Q: A tyrosine on a helix, with a glutamate and a glutamine about one turn along, marks this site on the thiamine biosynthesis protein ThiI from Enterobacteriaceae. The binder is an antibody Fv.

The target sequence is: MKAVKSKIEAEEEKFDFSILDKVVEEANNVDIREIAQQTEQEVVEVETVNGFGPNDVILDIRSIDEQEDKPLKVEGIDVVSLPFYKLSTKFGDLDQNRTWLLWCERGVMSRLQALYLREQGFNNVKVYRP

The starting design is: VH: QVQLQESGPGLVKPSETLSLTCTVSGFSIKYLENHWVRQAPGKGLEWLGVIFYTGYTDYNTPFTSRLTISVDTSKNQFSLKLSSVTAADTAVYYCARGLFNIFDHWGQGTLVTVSS VL: EIVLTQSPDFQSVTPKEKVTITCRASQSVWNVLHWYQQKPDQSPKLLIKHASRLTSGIPSRFSGSGSGTDFTLTINSLEAEDAATYYCQQSNSDPPTFGQGTKLEIK

Backbone model:
């Protein structure tokens, strides 16, 4: 599964983990591009979408407790559960021919996790913000 | 400035419980991975486990019966308890911040000696 | 569990030499292999992530290469401050594991 994040992805992207300190601290209001410029790193873009196509699946990355309290259902698309704390080891086990739209209630964790997955070499990830 | 600092007793008797706390400053522990790693004197690094702010944990297989990692988000701290210790548990214990199991910030480490 | 084997265990080197350290994985870890530097009485410091990506603030004399099972850390024109133990670490598979370390001393 992690074959998808091979040499090709390594050649196309650079990523600085210190960006995440800034984004999380300033939650919801920090432009990731500005943080990357402060660290002299190229920003990694993650597409944010408010709709979906036939190859898309929504990935609910909220904690299990949040998902049980407020289940997410979206007409016309499958919603699969994979909490953010399992993404690093389990995302590669998902169908890599599908595009995974990461979702959480405020968008902060989904954006952070999508950036991490892109750095690992996964390109089949976007952020869902309807 | 992100900093992690381990604290706790440096001497523990065999069969007792080793207990350490990692205090994090300059960053909230809510958003990243909170790891424990140890290093026996003169030896290499050994990953013990991780906790997330939600309380979710994952432990290295040899430690699953003896290790408990806990978190207190209000204090920006996470802790380690290792029960039934022996001399083999003598090590420098590090807390570390992880990003998909890549450890970009480490505490200074604290030596815990298991001795009578 | 993936075993990482480093070579050499120890090397005594002269400043300005080129130093090469290898790490071999018991099975493929793709490019999900990282390098740390640990100076005496200090905690580890992340140098390189994903085989070849230098972290911010690390001198350009450090570089990494490899994929699959064979990886190399290279220090071009070694400096005295590079005396340390170097570890590779994989995060391709659970649990994350480290190599046994390579100690560099300066003559």

How do the two meet?

A: That tyrosine is target Tyr116, and heavy chain (HC) Leu32, Leu99 and Phe100 rest against it. CDR-H2 covers target Phe84 and Tyr85, while light chain (LC) Lys49 and Arg53 form salt bridges with target Glu119. Numbering runs sequentially along each chain. All structures and binding effects here are computed predictions, not measurements.

Q: What happens in the first round, with HC Thr54 to Arg?

A: Predicted binding is greatly reduced, so the starting design remains the current lead. This CDR-H2 threonine lies against target Phe84, and with arginine the complex has no reliable placement. A long, charged side chain may fit poorly beside that ring.

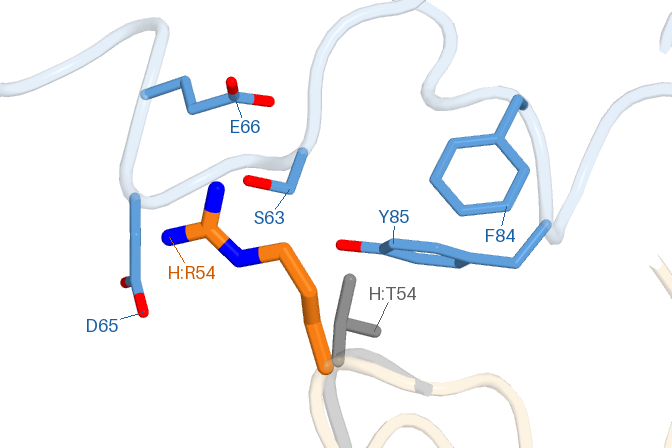
HC Thr54 to Arg, with the old side chain gray, the new one orange, and target residues including Phe84 and Tyr85 blue. Throughout, dashed lines are the polar contacts of just the one model drawn; a bond that most other predictions lack is treated as absent in the text.

Q: What about HC Phe52 to Tyr together with HC Leu99 to Tyr?

A: The pair ranks better and becomes the current lead. HC Tyr52 sits against target Phe84 and Tyr85, as phenylalanine does. In CDR-H3, HC Tyr99 keeps leucine's contact with target Tyr116 and also reaches target Thr39, hydrogen bonding to its backbone. Elsewhere, HC Arg97 gains a hydrogen bond to target Gln38, while LC Arg53 loses one to the backbone of target Glu119. This round alone cannot divide the credit.

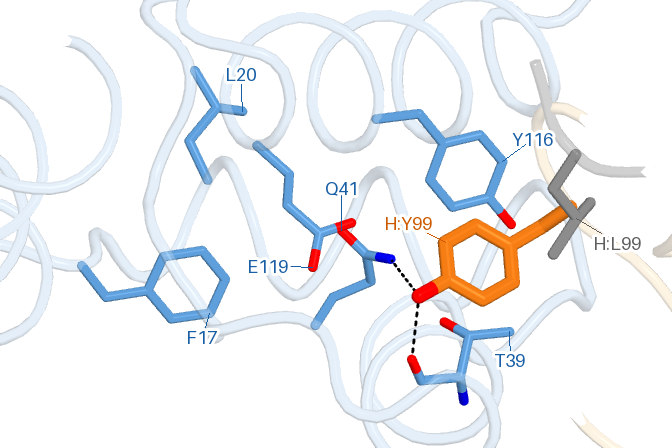
HC Leu99 to Tyr, near target Thr39, Tyr116 and Glu119.

Q: And HC His105 to Gly with LC Lys49 to Ala?

A: Predicted binding is essentially unchanged, and neither is kept. HC His105 only grazes target Gln38, and glycine makes no lasting contact. The framework residue LC Lys49 gives up its salt bridge to target Glu119 and its hydrogen bonds to the backbone of target Thr39 and Glu40. The binder shifts, bringing LC Ala49 onto target Phe15 and HC Tyr31 onto target Ala27 and Asn28, which may offset those losses.

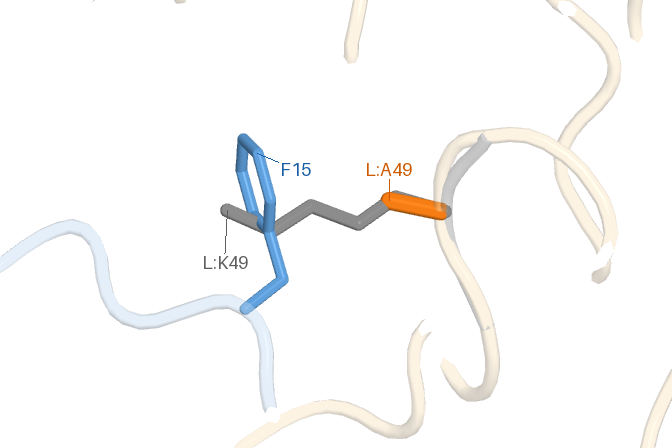
LC Lys49 to Ala, with target Phe15.

Q: How do HC Tyr56 to Ile and LC Ser93 to Asp fare together?

A: They are computed to be strongly unfavorable and are dropped. In the current lead, HC Tyr56 leans on target Tyr85 and hydrogen bonds to target Lys86, while LC Ser93 just brushes target Thr89. The variant gives no dependable structure, and either substitution could be responsible.

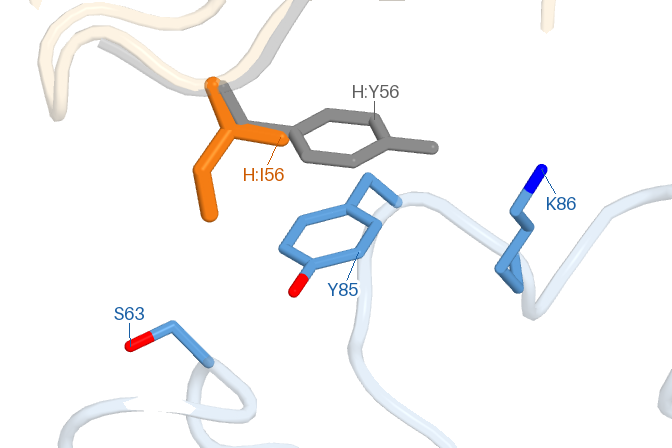
HC Tyr56 to Ile, beside target Tyr85 and Lys86.

Q: What does HC Phe100 to Ser do?

A: It is expected to reduce affinity sharply. This CDR-H3 phenylalanine nestles among target Leu87, Ser88, Tyr116, Leu117 and Gln120. With serine, the binder's position becomes uncertain, probably because a small polar group cannot fill that largely hydrophobic pocket. Phenylalanine stays.

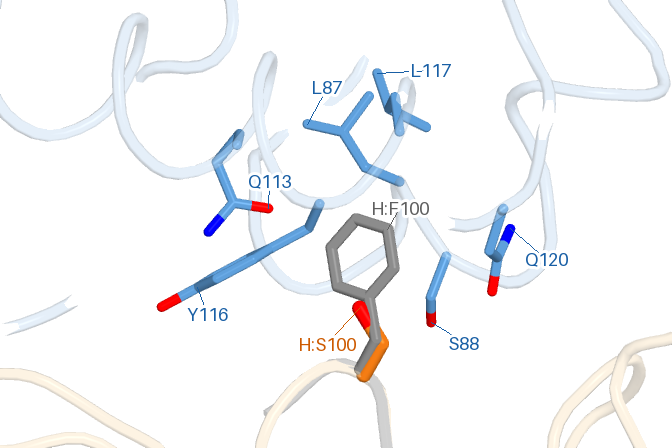
HC Phe100 to Ser, among target Leu87, Tyr116, Leu117 and Gln120.

Q: And LC Lys49 to Asp?

A: It ranks far worse and is set aside. No trustworthy arrangement emerges, but the substitution puts a negative charge where lysine pairs with target Glu119 and bonds to the target backbone. Losing those bonds is a plausible cause, perhaps compounded by repulsion.

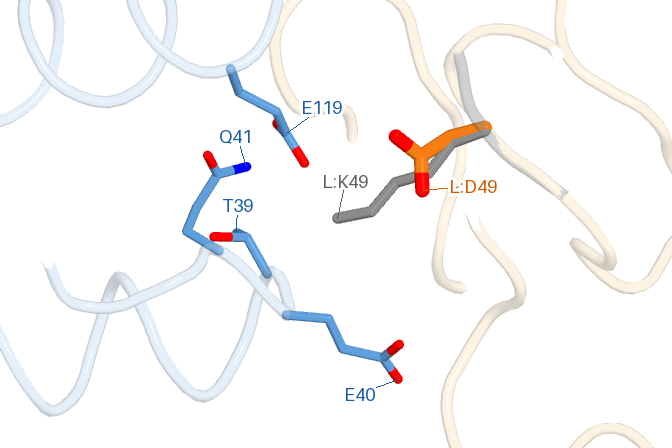
LC Lys49 to Asp, near target Thr39, Glu40 and Glu119.

Q: What comes of HC Tyr52 to Gln?

A: This is predicted to be very harmful, so tyrosine remains. Its ring meets target Phe84 and Tyr85, whereas the glutamine variant cannot be placed with confidence. That aromatic patch seems to prefer an aromatic partner.

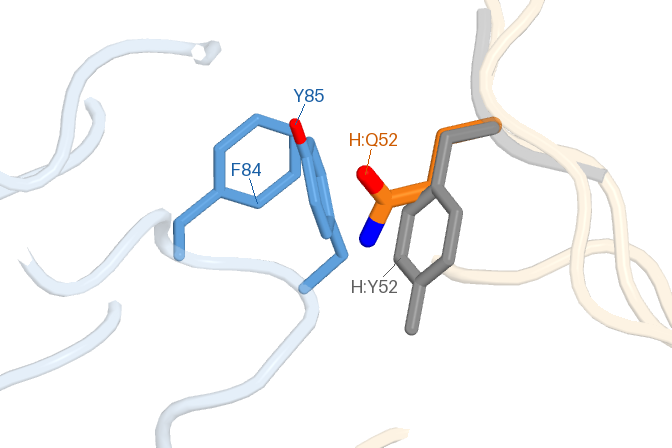
HC Tyr52 to Gln, beside target Phe84 and Tyr85.

Q: How about LC Lys49 to Ser?

A: Predicted binding is much reduced, with no convincing model of the complex, and lysine is retained. Serine is neutral, so repulsion cannot be the whole story at this position. Lysine's bonds to target Thr39, Glu40 and Glu119 probably support this binding orientation. Alanine's tolerance comes with a second substitution and a shifted interface.

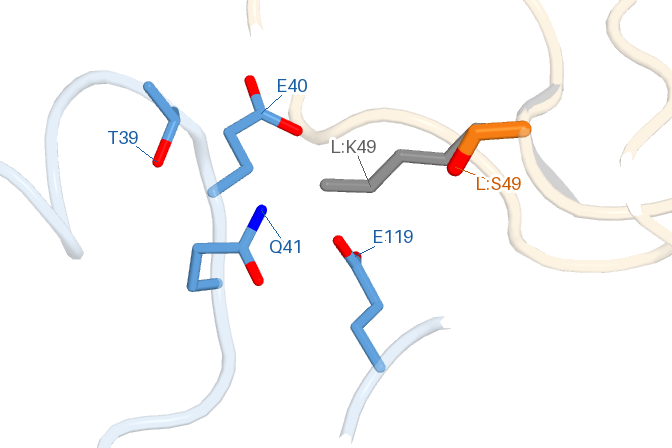
LC Lys49 to Ser, near target Thr39, Glu40 and Glu119.

Q: What is the effect of LC Arg53 to Lys?

A: It is expected to enhance affinity greatly, and the variant becomes the current lead. The CDR-L2 arginine presses against target Glu119 in a salt bridge, while lysine hardly reaches it. Meanwhile, LC Lys49 gains packing against that glutamate. Relief of crowding is possible, but the contacts do not readily explain so large a change.

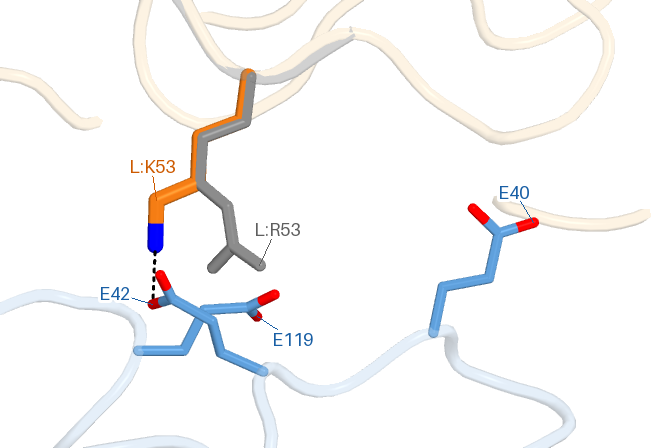
LC Arg53 to Lys, with target Glu40, Glu42 and Glu119.

Q: And LC Trp30 to Arg?

A: Predicted binding is improved, and the substitution is carried forward. This CDR-L1 tryptophan touches target Lys2 and Ala3 in the starting design but has no consistent partner by this round. Arginine lies against target Phe122, and HC Tyr99 gains packing with target Glu119. Arginine's long chain and flat cationic tip often suit aromatic rings, which may apply here.

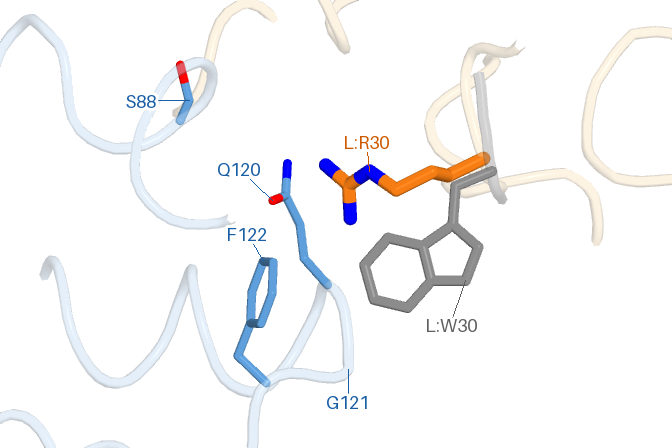
LC Trp30 to Arg, near target Gln120, Gly121 and Phe122.

Q: Where does HC Phe100 to Arg rank?

A: It ranks far worse than the current lead, which stands. The modelled complex is too uncertain to assign new contacts. Arginine has bulk, but burying its charge where phenylalanine meets target Leu87 and Leu117 is likely to be costly.

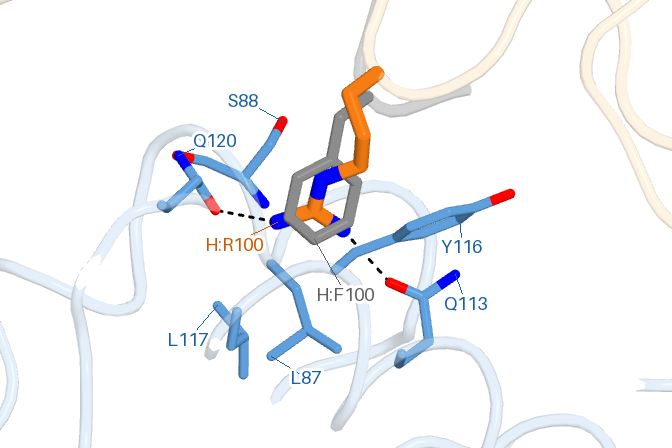
HC Phe100 to Arg, among target Leu87, Tyr116, Leu117 and Gln120.

Q: What about HC Tyr56 to Trp?

A: It is predicted to be harmless, though with no advantage, and is not adopted. Either ring rests on target Tyr85, so the larger one appears to add little. Elsewhere, HC Leu32 loses its contact with target Thr39.

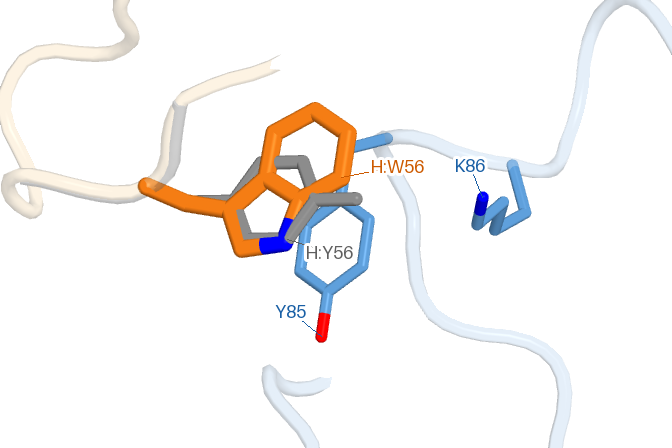
HC Tyr56 to Trp, beside target Tyr85 and Lys86.

Q: How does HC Phe100 to Gln compare?

A: It is computed to be highly unfavorable and is discarded. Glutamine still touches target Tyr116 and hydrogen bonds to target Glu119 and Gln120, but the packing against target Leu87, Ser88 and Leu117 is gone. HC Tyr99 also loses its hold on target Glu119. Taken with serine and arginine, this suggests that polar groups cannot replace hydrophobic filling here.

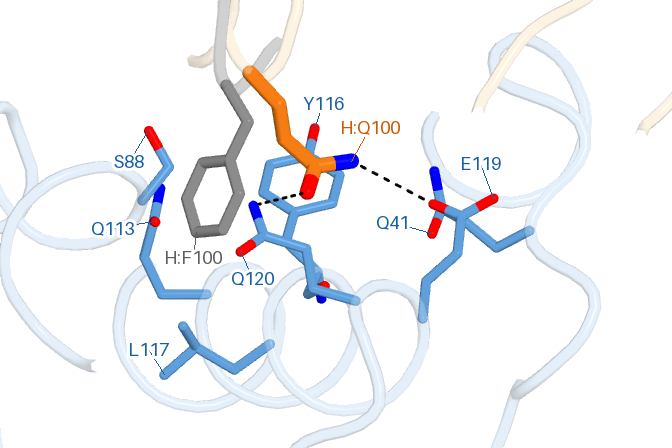
HC Phe100 to Gln, among target Tyr116, Leu117, Glu119 and Gln120.

Q: And HC Tyr52 to Phe?

A: Predicted binding is about the same, and the current lead keeps tyrosine. Both rings cover target Phe84 and Tyr85, so the hydroxyl looks dispensable. By inference, HC Leu99 to Tyr probably supplies the gain in the earlier paired round.

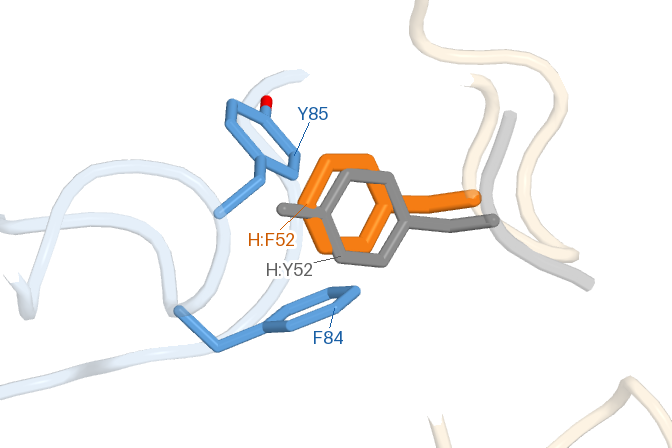
HC Tyr52 to Phe, beside target Phe84 and Tyr85.

Q: What happens with HC Tyr52 to Lys?

A: A large drop in affinity is expected, so it is not kept. Lysine still contacts target Phe84 and Tyr85 and even hydrogen bonds to the latter's backbone, while HC Tyr99 loses its hydrogen bond and packing with target Glu119. As with glutamine, a flexible polar chain seems a poor replacement for a broad ring.

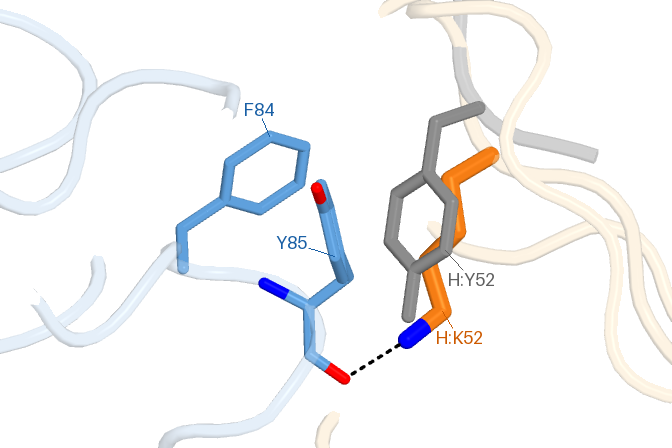
HC Tyr52 to Lys, beside target Phe84 and Tyr85.

Q: What does LC Asp94 to Tyr do?

A: It ranks about level with the current lead, and aspartate stays. This CDR-L3 aspartate touches and hydrogen bonds to target Thr89, which tyrosine only skims. A new salt bridge between HC Asp58 and target Lys86 may compensate.

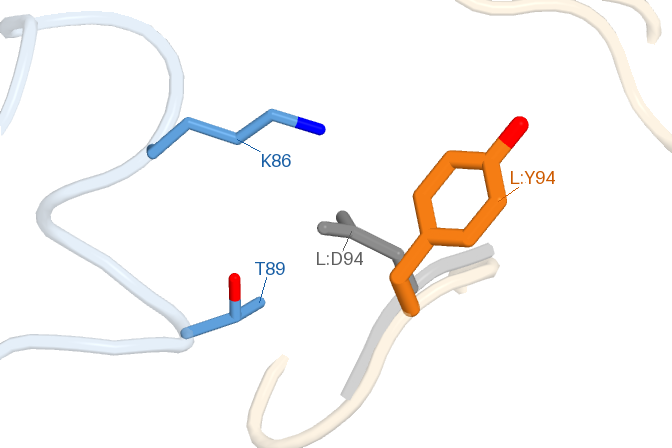
LC Asp94 to Tyr, near target Lys86 and Thr89.

Q: And LC Arg30 to Ile?

A: It is predicted to be very harmful, and arginine remains. The contact with target Phe122 disappears, perhaps because the short, branched isoleucine cannot reach it. Tryptophan also lacks that contact yet trails arginine by less, so this is only a partial explanation.

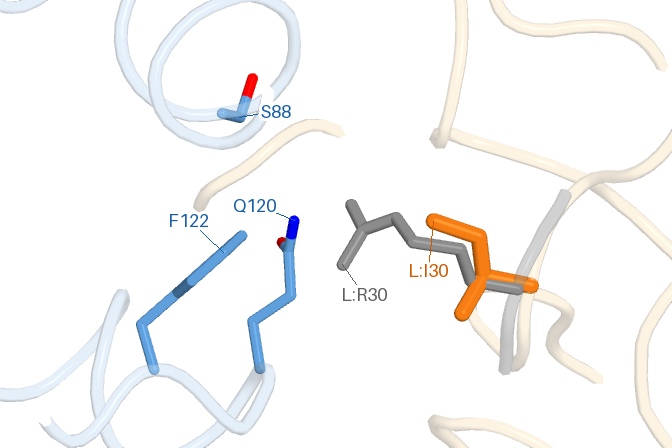
LC Arg30 to Ile, near target Ser88, Gln120 and Phe122.

Q: Which design ranks best overall?

A: The one combining HC Phe52 to Tyr, HC Leu99 to Tyr, LC Arg53 to Lys and LC Trp30 to Arg. It ranks far better than the start, and its interface is confidently predicted.

Its sequence is: VH: QVQLQESGPGLVKPSETLSLTCTVSGFSIKYLENHWVRQAPGKGLEWLGVIYYTGYTDYNTPFTSRLTISVDTSKNQFSLKLSSVTAADTAVYYCARGYFNIFDHWGQGTLVTVSS VL: EIVLTQSPDFQSVTPKEKVTITCRASQSVRNVLHWYQQKPDQSPKLLIKHASKLTSGIPSRFSGSGSGTDFTLTINSLEAEDAATYYCQQSNSDPPTFGQGTKLEIK

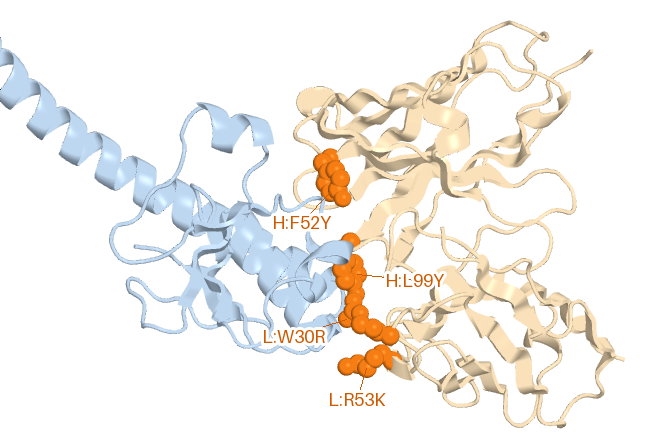
The whole final complex, with the target pale blue, the binder pale orange and side chains that differ from the start as orange spheres.

Q: What does this target want from a binder?

A: The predictions favor an aromatic core. They call for phenylalanine at HC 100, in the pocket lined by target Leu87, Tyr116 and Leu117, and probably tyrosine at HC 99, spanning target Thr39, Tyr116 and Glu119. The patch at target Phe84 and Tyr85 accepts tyrosine or phenylalanine at HC 52, and tyrosine or tryptophan at HC 56. HC Phe27, Tyr31 and Leu32 also cover target Ile35, though no round varies them.

Around that core, the predictions favor particular positive side chains: LC Lys49 paired with target Glu119, lysine over arginine at LC 53, and LC Arg30 against target Phe122. They argue against polar or charged replacements for the rings at HC 52 and HC 100, even ones that add hydrogen bonds, and against arginine at HC 54, aspartate or serine at LC 49, and isoleucine at LC 30.